Biochemist: This site on an Rsd/AlgQ family anti-sigma factor from Gammaproteobacteria mixes greasy and charged side chains along its helices. How does a minibinder cover the former without stranding the latter away from water?

Structural biologist: We can compare variants, each built on the best so far, the parent. All structures and outcomes here are predictions, and experiments might disagree.

Biochemist: The target is: MLSENQLKTPERRARSHQEIHHLVESRTDALSLYSELAAKQPFKPDHDLQVLLQSFCESLVDYTASAHFQLYRHIDEERERRTAVLQVADEIYPFIAEITQLILDFNDKYDCEDHCMNLSELAEDLSLLGERLADRIELEDRLIKVLAAKR

The starting binder is: SALERKIYRTLEEIERLAPRVTSTEEDIAMVQDLLGFVRRQVDKVRRGESTLYEKIMTLQGAKLRLIIIKRILRNQ

Predicted structure:
């Protein structure tokens, strides 16, 4: 027997709201680091930039993993979903998947575990990423809104 | 398919690395939760119960967790 299936509806709703609140906090953290990183233009290959870029990549992955896990689990594992929730999910998932792939590719390129970064494309890559993060946030907020609705 | 093979290979790597997480009880518990979720989603893929976008999201979710696990291992 799954212990989470033993929870009553009020506890599940409280946990769901807590998970959404955590998602919004992690989003805010990633956006703060994005802004700090963008302000470092023109980019110079120094230690401060390397640390900031690595911190940004880490926060971006943490935000994206939290969003992907919590939103997907919330829809997939909660059987009592209204048609409105399913319709929004079906509409946004292709775009969420596309933007998630962009995030993964950015992380692959710039989270240098043991080697130097190539900064020549960073400004362009960061600009595109910022636009697509704004798109992602708008899509996530549409889903969050219908998840939070009582009906 | 190529997408399904990537999903299976990613889970295999998670399963290989997850037991090496020994840093804190919090990290161990988090990694076990992540592994359990990925296993359930991959089981749906094996059963042919996943749409194309569900498979893409399963792979992406697995890759994100693998990145987190590798970071924990690097830091411990």
């Amino acid at each position: 027997m799954l212990s989470e299936n033993q929870l009553k509806t009020p506890e599940r709703r409280a946990r769901s709201h807590q998970e959404i609140h955590h998602l919004v906090e992690s989003r805010t953290d990633a956006l703060s680091l994005y802004s700090e990183l963008a302000a470092k233009q023109p980019f110079k290959p120094d230690h401060d930039l390397q640390v900031l870029l690595q911190s940004f990549c880490e926060s971006l992955v943490d935000y994206t993993a939290s969003a992907h896990f919590q939103l997907y689990r919330h829809i997939d594992e909660e059987r009592e979903r209204r048609t409105a929730v399913l319709q929004v999910a079906d509409e946004i998932y292709p775009f969420i998947a596309e933007i998630t792939q962009l995030i993964l590719d950015f992380n692959d390129k710039y989270d240098c575990e043991d080697h130097c970064m190539n900064l020549s494309e960073l400004a362009e890559d960061l600009s595109l990423l910022g636009e697509r993060l704004a798109d992602r946030i708008e899509l996530e907020d549409r889903l969050i809104k219908v998840l939070a609705a009582k009906r | 398919s190529a997408l399904e093979r990537k999903i299976y290979r990613t889970l295999e790597e998670i399963e290989r690395l997850a037991p090496r997480v020994t840093s804190t009880e919090e990290d161990i518990a988090m990694v076990q939760d992540l592994l359990g979720f990925v296993r359930r989603q991959v089981d749906k893929v094996r059963r042919g119960e996943s749409t194309l976008y569900e498979k893409i999201m399963t792979l992406q979710g697995a890759k994100l967790r693998l990145i987190i696990i590798k970071r924990i291992l690097r830091n411990q």

What does serine in place of the binder's Gln60 do?

Structural biologist: Gln60 hydrogen-bonds to the backbone of target Ala97 and lies against Thr100 and Leu104. Serine ranks far lower. No reliable pose emerges; it may be too short to span the gap.

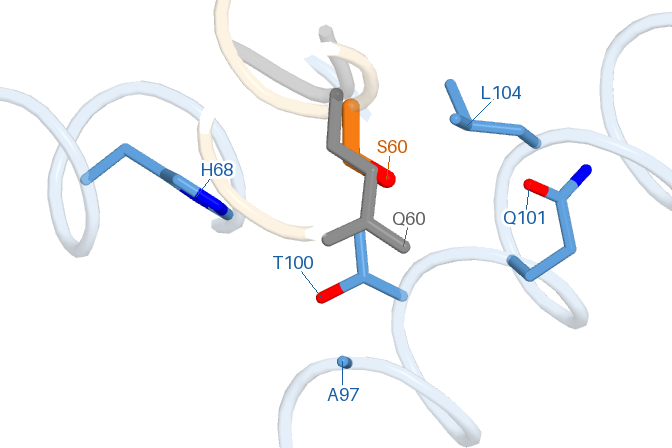
Serine (orange) in place of Gln60 (gray), with target Ala97, Thr100 and Leu104 in blue. Only one of the repeated predictions is pictured each time, with dashes for its possible hydrogen bonds; the discussion ignores those that don't recur across predictions.

Biochemist: And glutamine in place of Arg40?

Structural biologist: Arg40 forms a salt bridge with target Glu77. Predicted affinity is higher, making this the parent. Gln40 has no lasting partner, but binder Glu54 now pairs with target Arg79, so the benefit may be indirect.

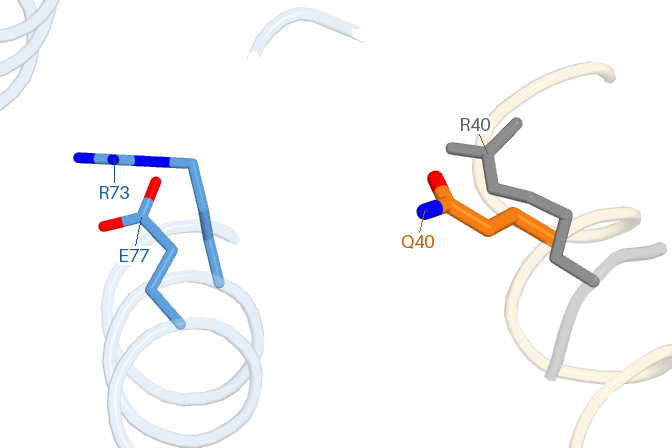
Glutamine in place of Arg40, with target Arg73 and Glu77.

Biochemist: Tyrosine in place of Phe37, with valine in place of Ser50?

Structural biologist: Phe37 rests on target His68, Phe69 and Tyr72; Ser50, in a loop, has no stable contact. The pair ranks worse. Tyr37 keeps only Phe69, and Val50 stays unengaged.

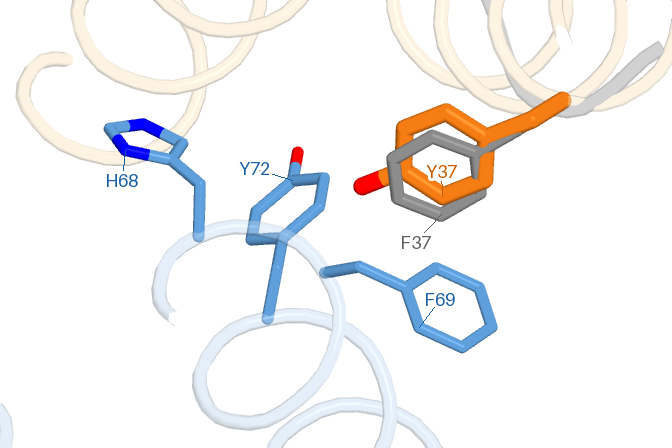
Tyrosine in place of Phe37, with target His68, Phe69 and Tyr72.

Biochemist: What about tyrosine in place of Phe37 alone, facing those same rings?

Structural biologist: The calculation disfavors it. Tyr37 loses target His68, and binder Arg65 loses its hydrogen bonds to target Ala65 and His68. The hydroxyl may fit poorly in this parent.

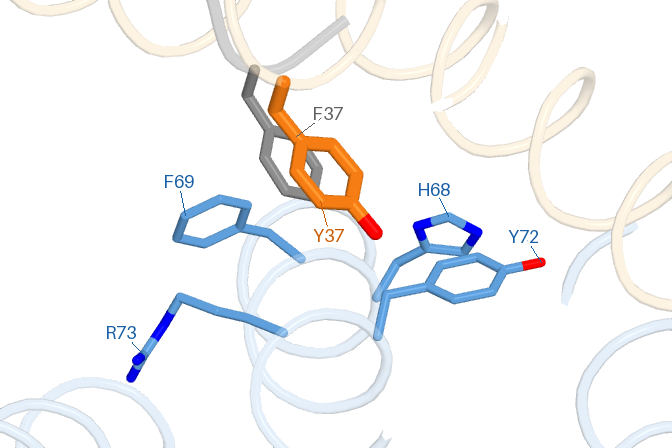
Tyrosine in place of Phe37, with target His68, Phe69, Tyr72 and Arg73.

Biochemist: Arginine in place of both Leu34 and Gln40, plus leucine in place of Tyr53?

Structural biologist: Of these, only Tyr53 steadily touches the target, at Tyr93 and Pro94. This round ranks lower. Leucine keeps both contacts, but the binder shifts and its Phe37 leaves the target's aromatic patch, a plausible cost.

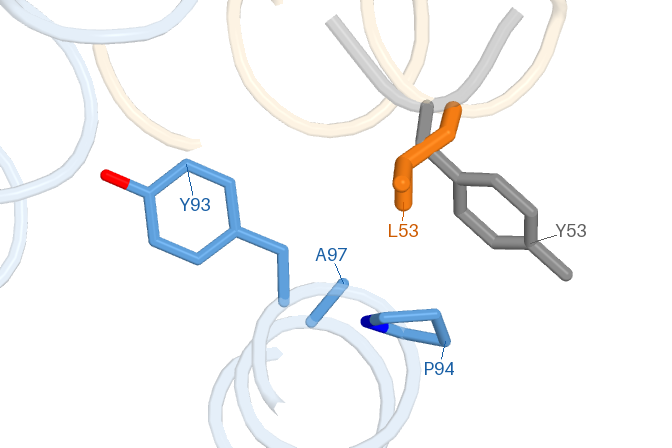
Leucine in place of Tyr53, with target Tyr93 and Pro94.

Biochemist: Serine in place of Leu64?

Structural biologist: Leu64 nestles among target Val61, Thr64, Ala65 and Leu104. Predicted affinity is far lower, with no dependable pose. A small polar group probably leaves that largely nonpolar hollow unfilled.

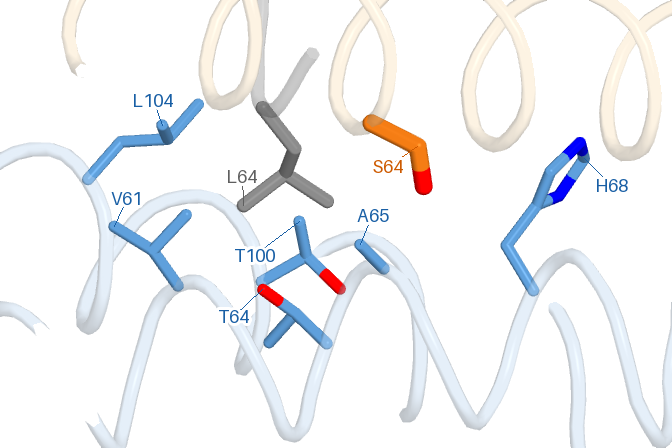
Serine in place of Leu64, with target Val61, Thr64, Ala65 and Leu104.

Biochemist: Suppose we combine tyrosine in place of Phe37, arginine in place of Gln40 and leucine in place of Arg65?

Structural biologist: Phe37 covers the aromatic patch, Gln40 is free, and Arg65 hydrogen-bonds to target His68 and the Ala65 backbone. The combination ranks higher and becomes the parent. Tyr37 hydrogen-bonds to target Asp76, Arg40 regains Glu77, and Leu65 grazes Phe69. Binder Asp33 also pairs with target Arg73. Tyrosine alone is disfavored, so context seems to matter, but no single mutation earns the credit.

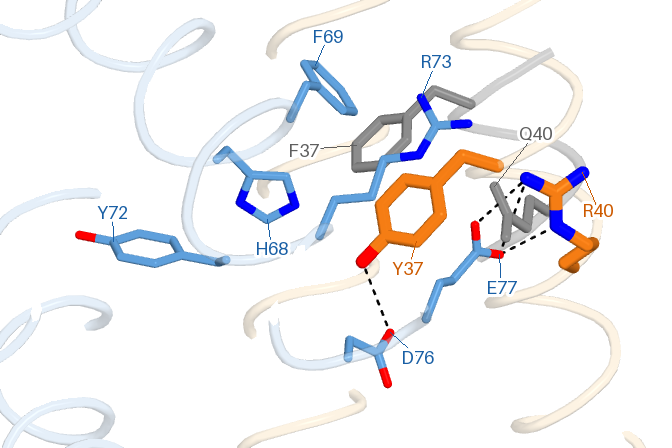
Tyrosine in place of Phe37 and arginine in place of Gln40, with target Phe69, Arg73, Asp76 and Glu77.

Biochemist: Phenylalanine in place of Gln60?

Structural biologist: Gln60 still bonds to the backbone of target Ala97. The mutation is expected to hurt greatly. The ring contacts Ala97, Thr100, Gln101 and Leu104 but cannot make that hydrogen bond, suggesting that bulk is no substitute.

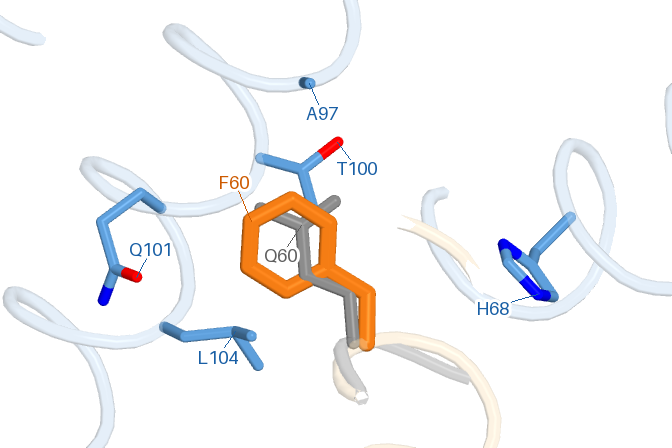
Phenylalanine in place of Gln60, with target Ala97, Thr100, Gln101 and Leu104.

Biochemist: Histidine in place of Tyr53, leucine in place of Ile56 and methionine in place of Arg71?

Structural biologist: Tyr53 meets target Pro94, Ile56 brushes Ala97, and Arg71 bonds to Asp62 and the Glu58 backbone. This ranks worse. His53 moves to target Tyr93, Leu56 disengages, and Met71 lies against Glu58 and Val61. Losing arginine's salt bridge may contribute.

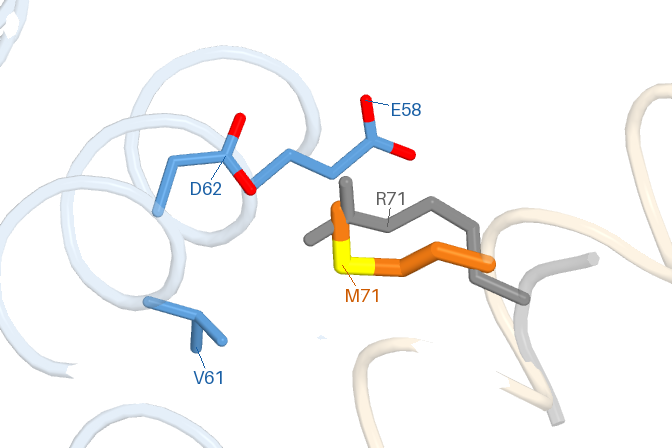
Methionine in place of Arg71, with target Glu58, Val61 and Asp62.

Biochemist: Arginine in place of Leu34, with leucine in place of Tyr53?

Structural biologist: The old residues touch target Phe69 and Pro94, respectively. The calculation favors this pair, which is carried forward. Arg34 keeps Phe69, Leu53 spans Tyr93 and Pro94, and binder Gln60 adds a hydrogen bond to target Gln101. Both mutations appear in an earlier, disfavored round, so their value probably depends on the parent.

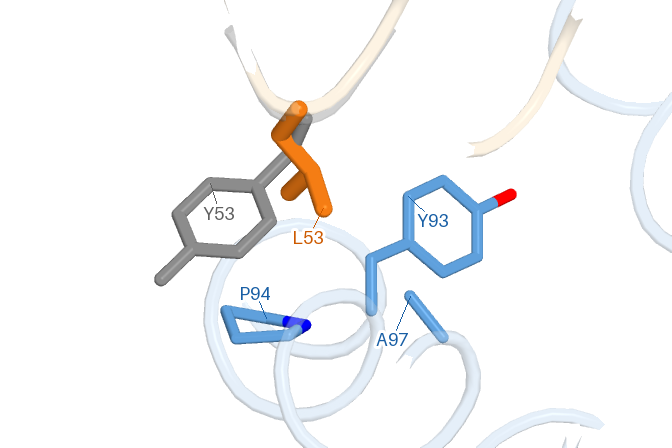
Leucine in place of Tyr53, with target Tyr93, Pro94 and Ala97.

Biochemist: Proline in place of Val38, isoleucine in place of Gly61 and threonine in place of Ile68?

Structural biologist: Val38 contacts target Phe69, Gly61 skims His68 and Phe69, and Ile68 meets Val61. The ranking hardly moves, so the parent stays. Pro38 retains Phe69 and Ile61 leans on His68, while Thr68 nearly loses Val61; gains and losses may cancel.

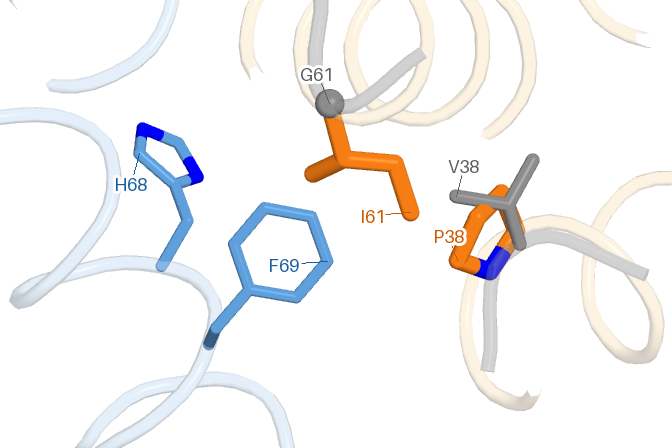
Isoleucine in place of Gly61 and proline in place of Val38, with target His68 and Phe69.

Biochemist: Alanine in place of both Gln41 and Ser50?

Structural biologist: Gln41 just reaches target Asp76, and Ser50 has no partner. Predicted affinity is about level. Neither alanine engages the target, and there is apparently little to lose.

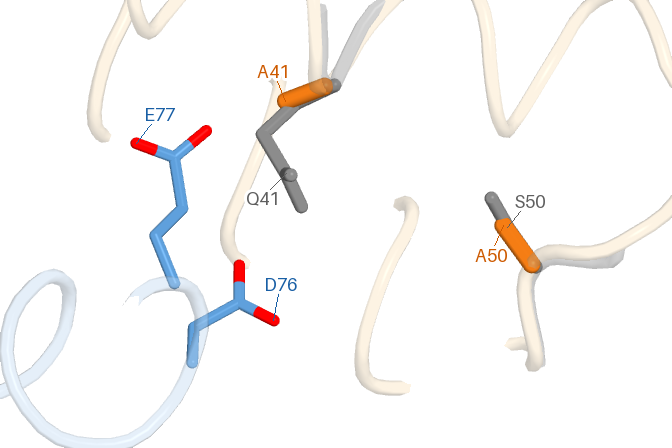
Alanine in place of Gln41 and Ser50, with target Asp76 and Glu77.

Biochemist: Alanine in place of Asp33, tryptophan in place of Arg34 and tyrosine in place of Arg40?

Structural biologist: Asp33 and Arg40 pair with target Arg73 and Glu77, while Arg34 touches Phe69. The round is roughly a tie. Both salt bridges go, Tyr40 grazes target Asp76, and Trp34 covers Ala65 and Phe69. Perhaps packing compensates, or those bridges are worth little.

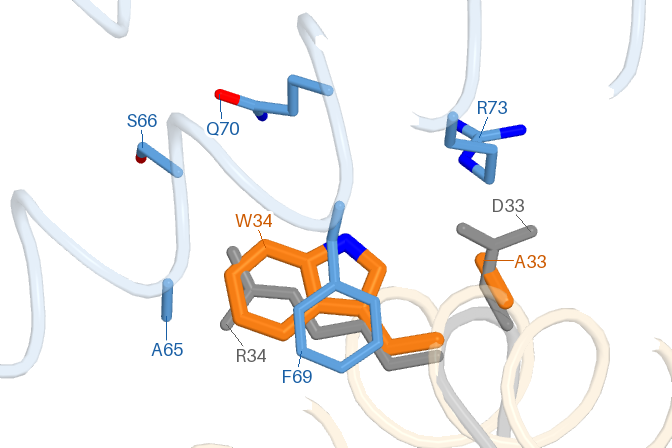
Tryptophan in place of Arg34 and alanine in place of Asp33, with target Ala65, Phe69 and Arg73.

Biochemist: Valine in place of Arg34?

Structural biologist: Arg34 sits against target Phe69. Valine ranks about equally and keeps that contact, so the charge seems dispensable.

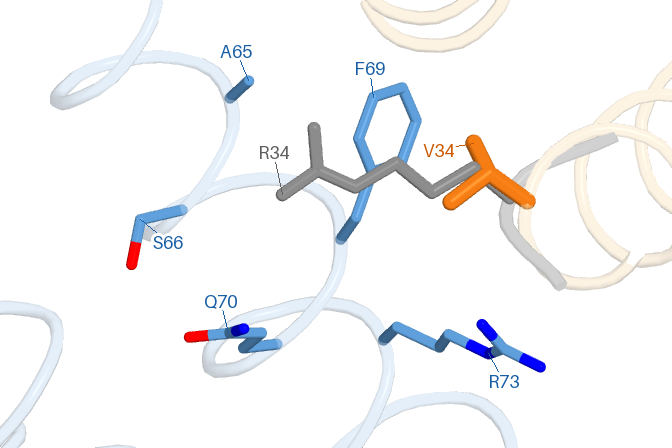
Valine in place of Arg34, with target Ala65 and Phe69.

Biochemist: Methionine in place of both Arg34 and Gln60, plus glutamate in place of Ile67?

Structural biologist: Arg34 meets target Phe69, Gln60 bonds to Ala97 and Gln101, and Ile67 covers Val61. Together they are expected to hurt. Met34 keeps Phe69, Met60 packs without those hydrogen bonds, and Glu67 bonds to target Asn107 but approaches Asp108. Lost bonds or charge repulsion could be responsible.

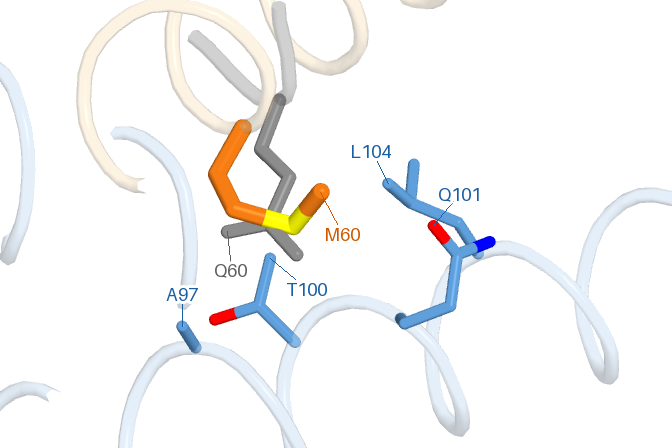
Methionine in place of Gln60, with target Ala97, Thr100 and Gln101.

Biochemist: Lysine in place of Gln41?

Structural biologist: Gln41 only brushes target Asp76. Predicted affinity is essentially unchanged. Lysine forms a salt bridge with Asp76, but the cost of shedding water may offset it.

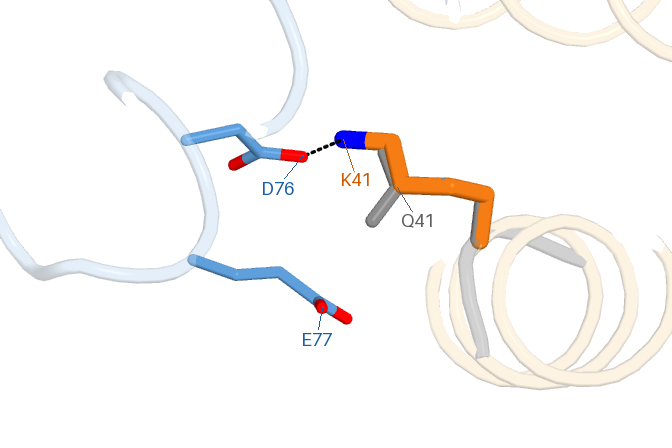
Lysine in place of Gln41, with target Asp76 and Glu77.

Biochemist: Phenylalanine in place of Tyr37, with isoleucine in place of Leu73?

Structural biologist: Tyr37 lies across target His68, Phe69, Arg73 and Glu77 and bonds to Asp76; Leu73 has no regular contact. The calculation is indifferent. Phe37 trades Asp76 for Tyr72, possibly an even exchange, and Ile73 stays free.

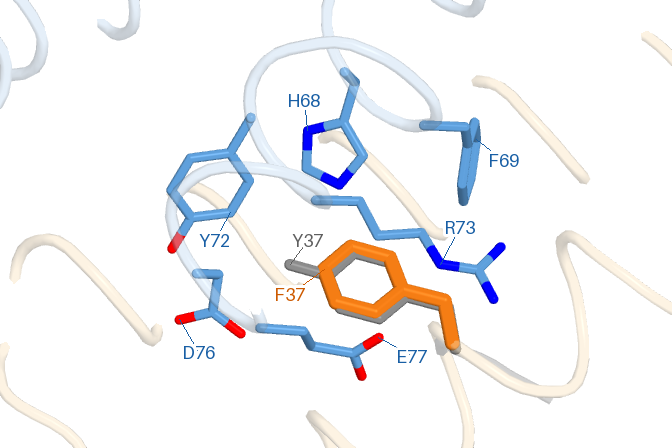
Phenylalanine in place of Tyr37, with target Phe69, Tyr72 and Asp76.

Biochemist: Phenylalanine in place of Arg34, with glutamine in place of Leu65?

Structural biologist: Both old residues touch target Phe69. The variant ranks alongside the parent. Both replacements keep that contact, suggesting tolerant positions.

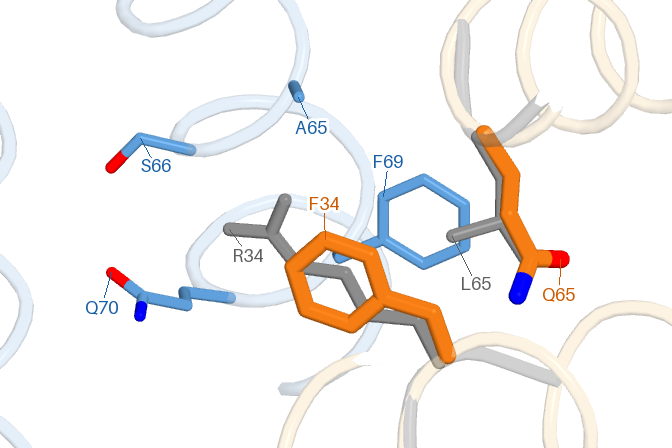
Phenylalanine in place of Arg34 and glutamine in place of Leu65, with target Ala65 and Phe69.

Biochemist: Which design ranks best overall?

Structural biologist: The parent carrying Arg34, Tyr37, Leu53 and Leu65, with Arg40 restored, ranks far higher than the start: SALERKIYRTLEEIERLAPRVTSTEEDIAMVQDRLGYVRRQVDKVRRGESTLLEKIMTLQGAKLLLIIIKRILRNQ

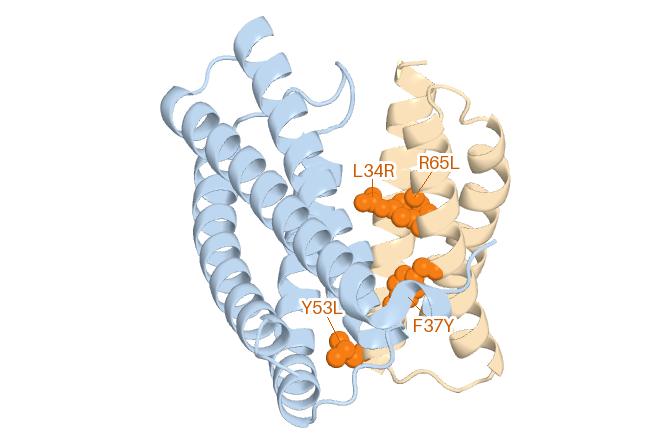
The final complex, with the target pale blue, the binder pale orange and side chains that differ from the start as orange spheres.

Biochemist: So what does this target want from a binder?

Structural biologist: The predictions favor two anchors on the binder's third helix: leucine at 64, filling the hollow by target Val61 and Leu104, and glutamine at 60, hydrogen-bonding to the Ala97 backbone. Arginine at binder 71, isoleucine at 67 and leucine at 53 look useful, though only combined mutations support them. On the second helix, the favored designs lay an aromatic residue at 37 over target Phe69, while binder positions 34 and 41 accept varied side chains.

The calculation disfavors serine at either anchor, a hydrophobic replacement at 60 and possibly an acid near target Asp108. An extra salt bridge need not raise predicted affinity.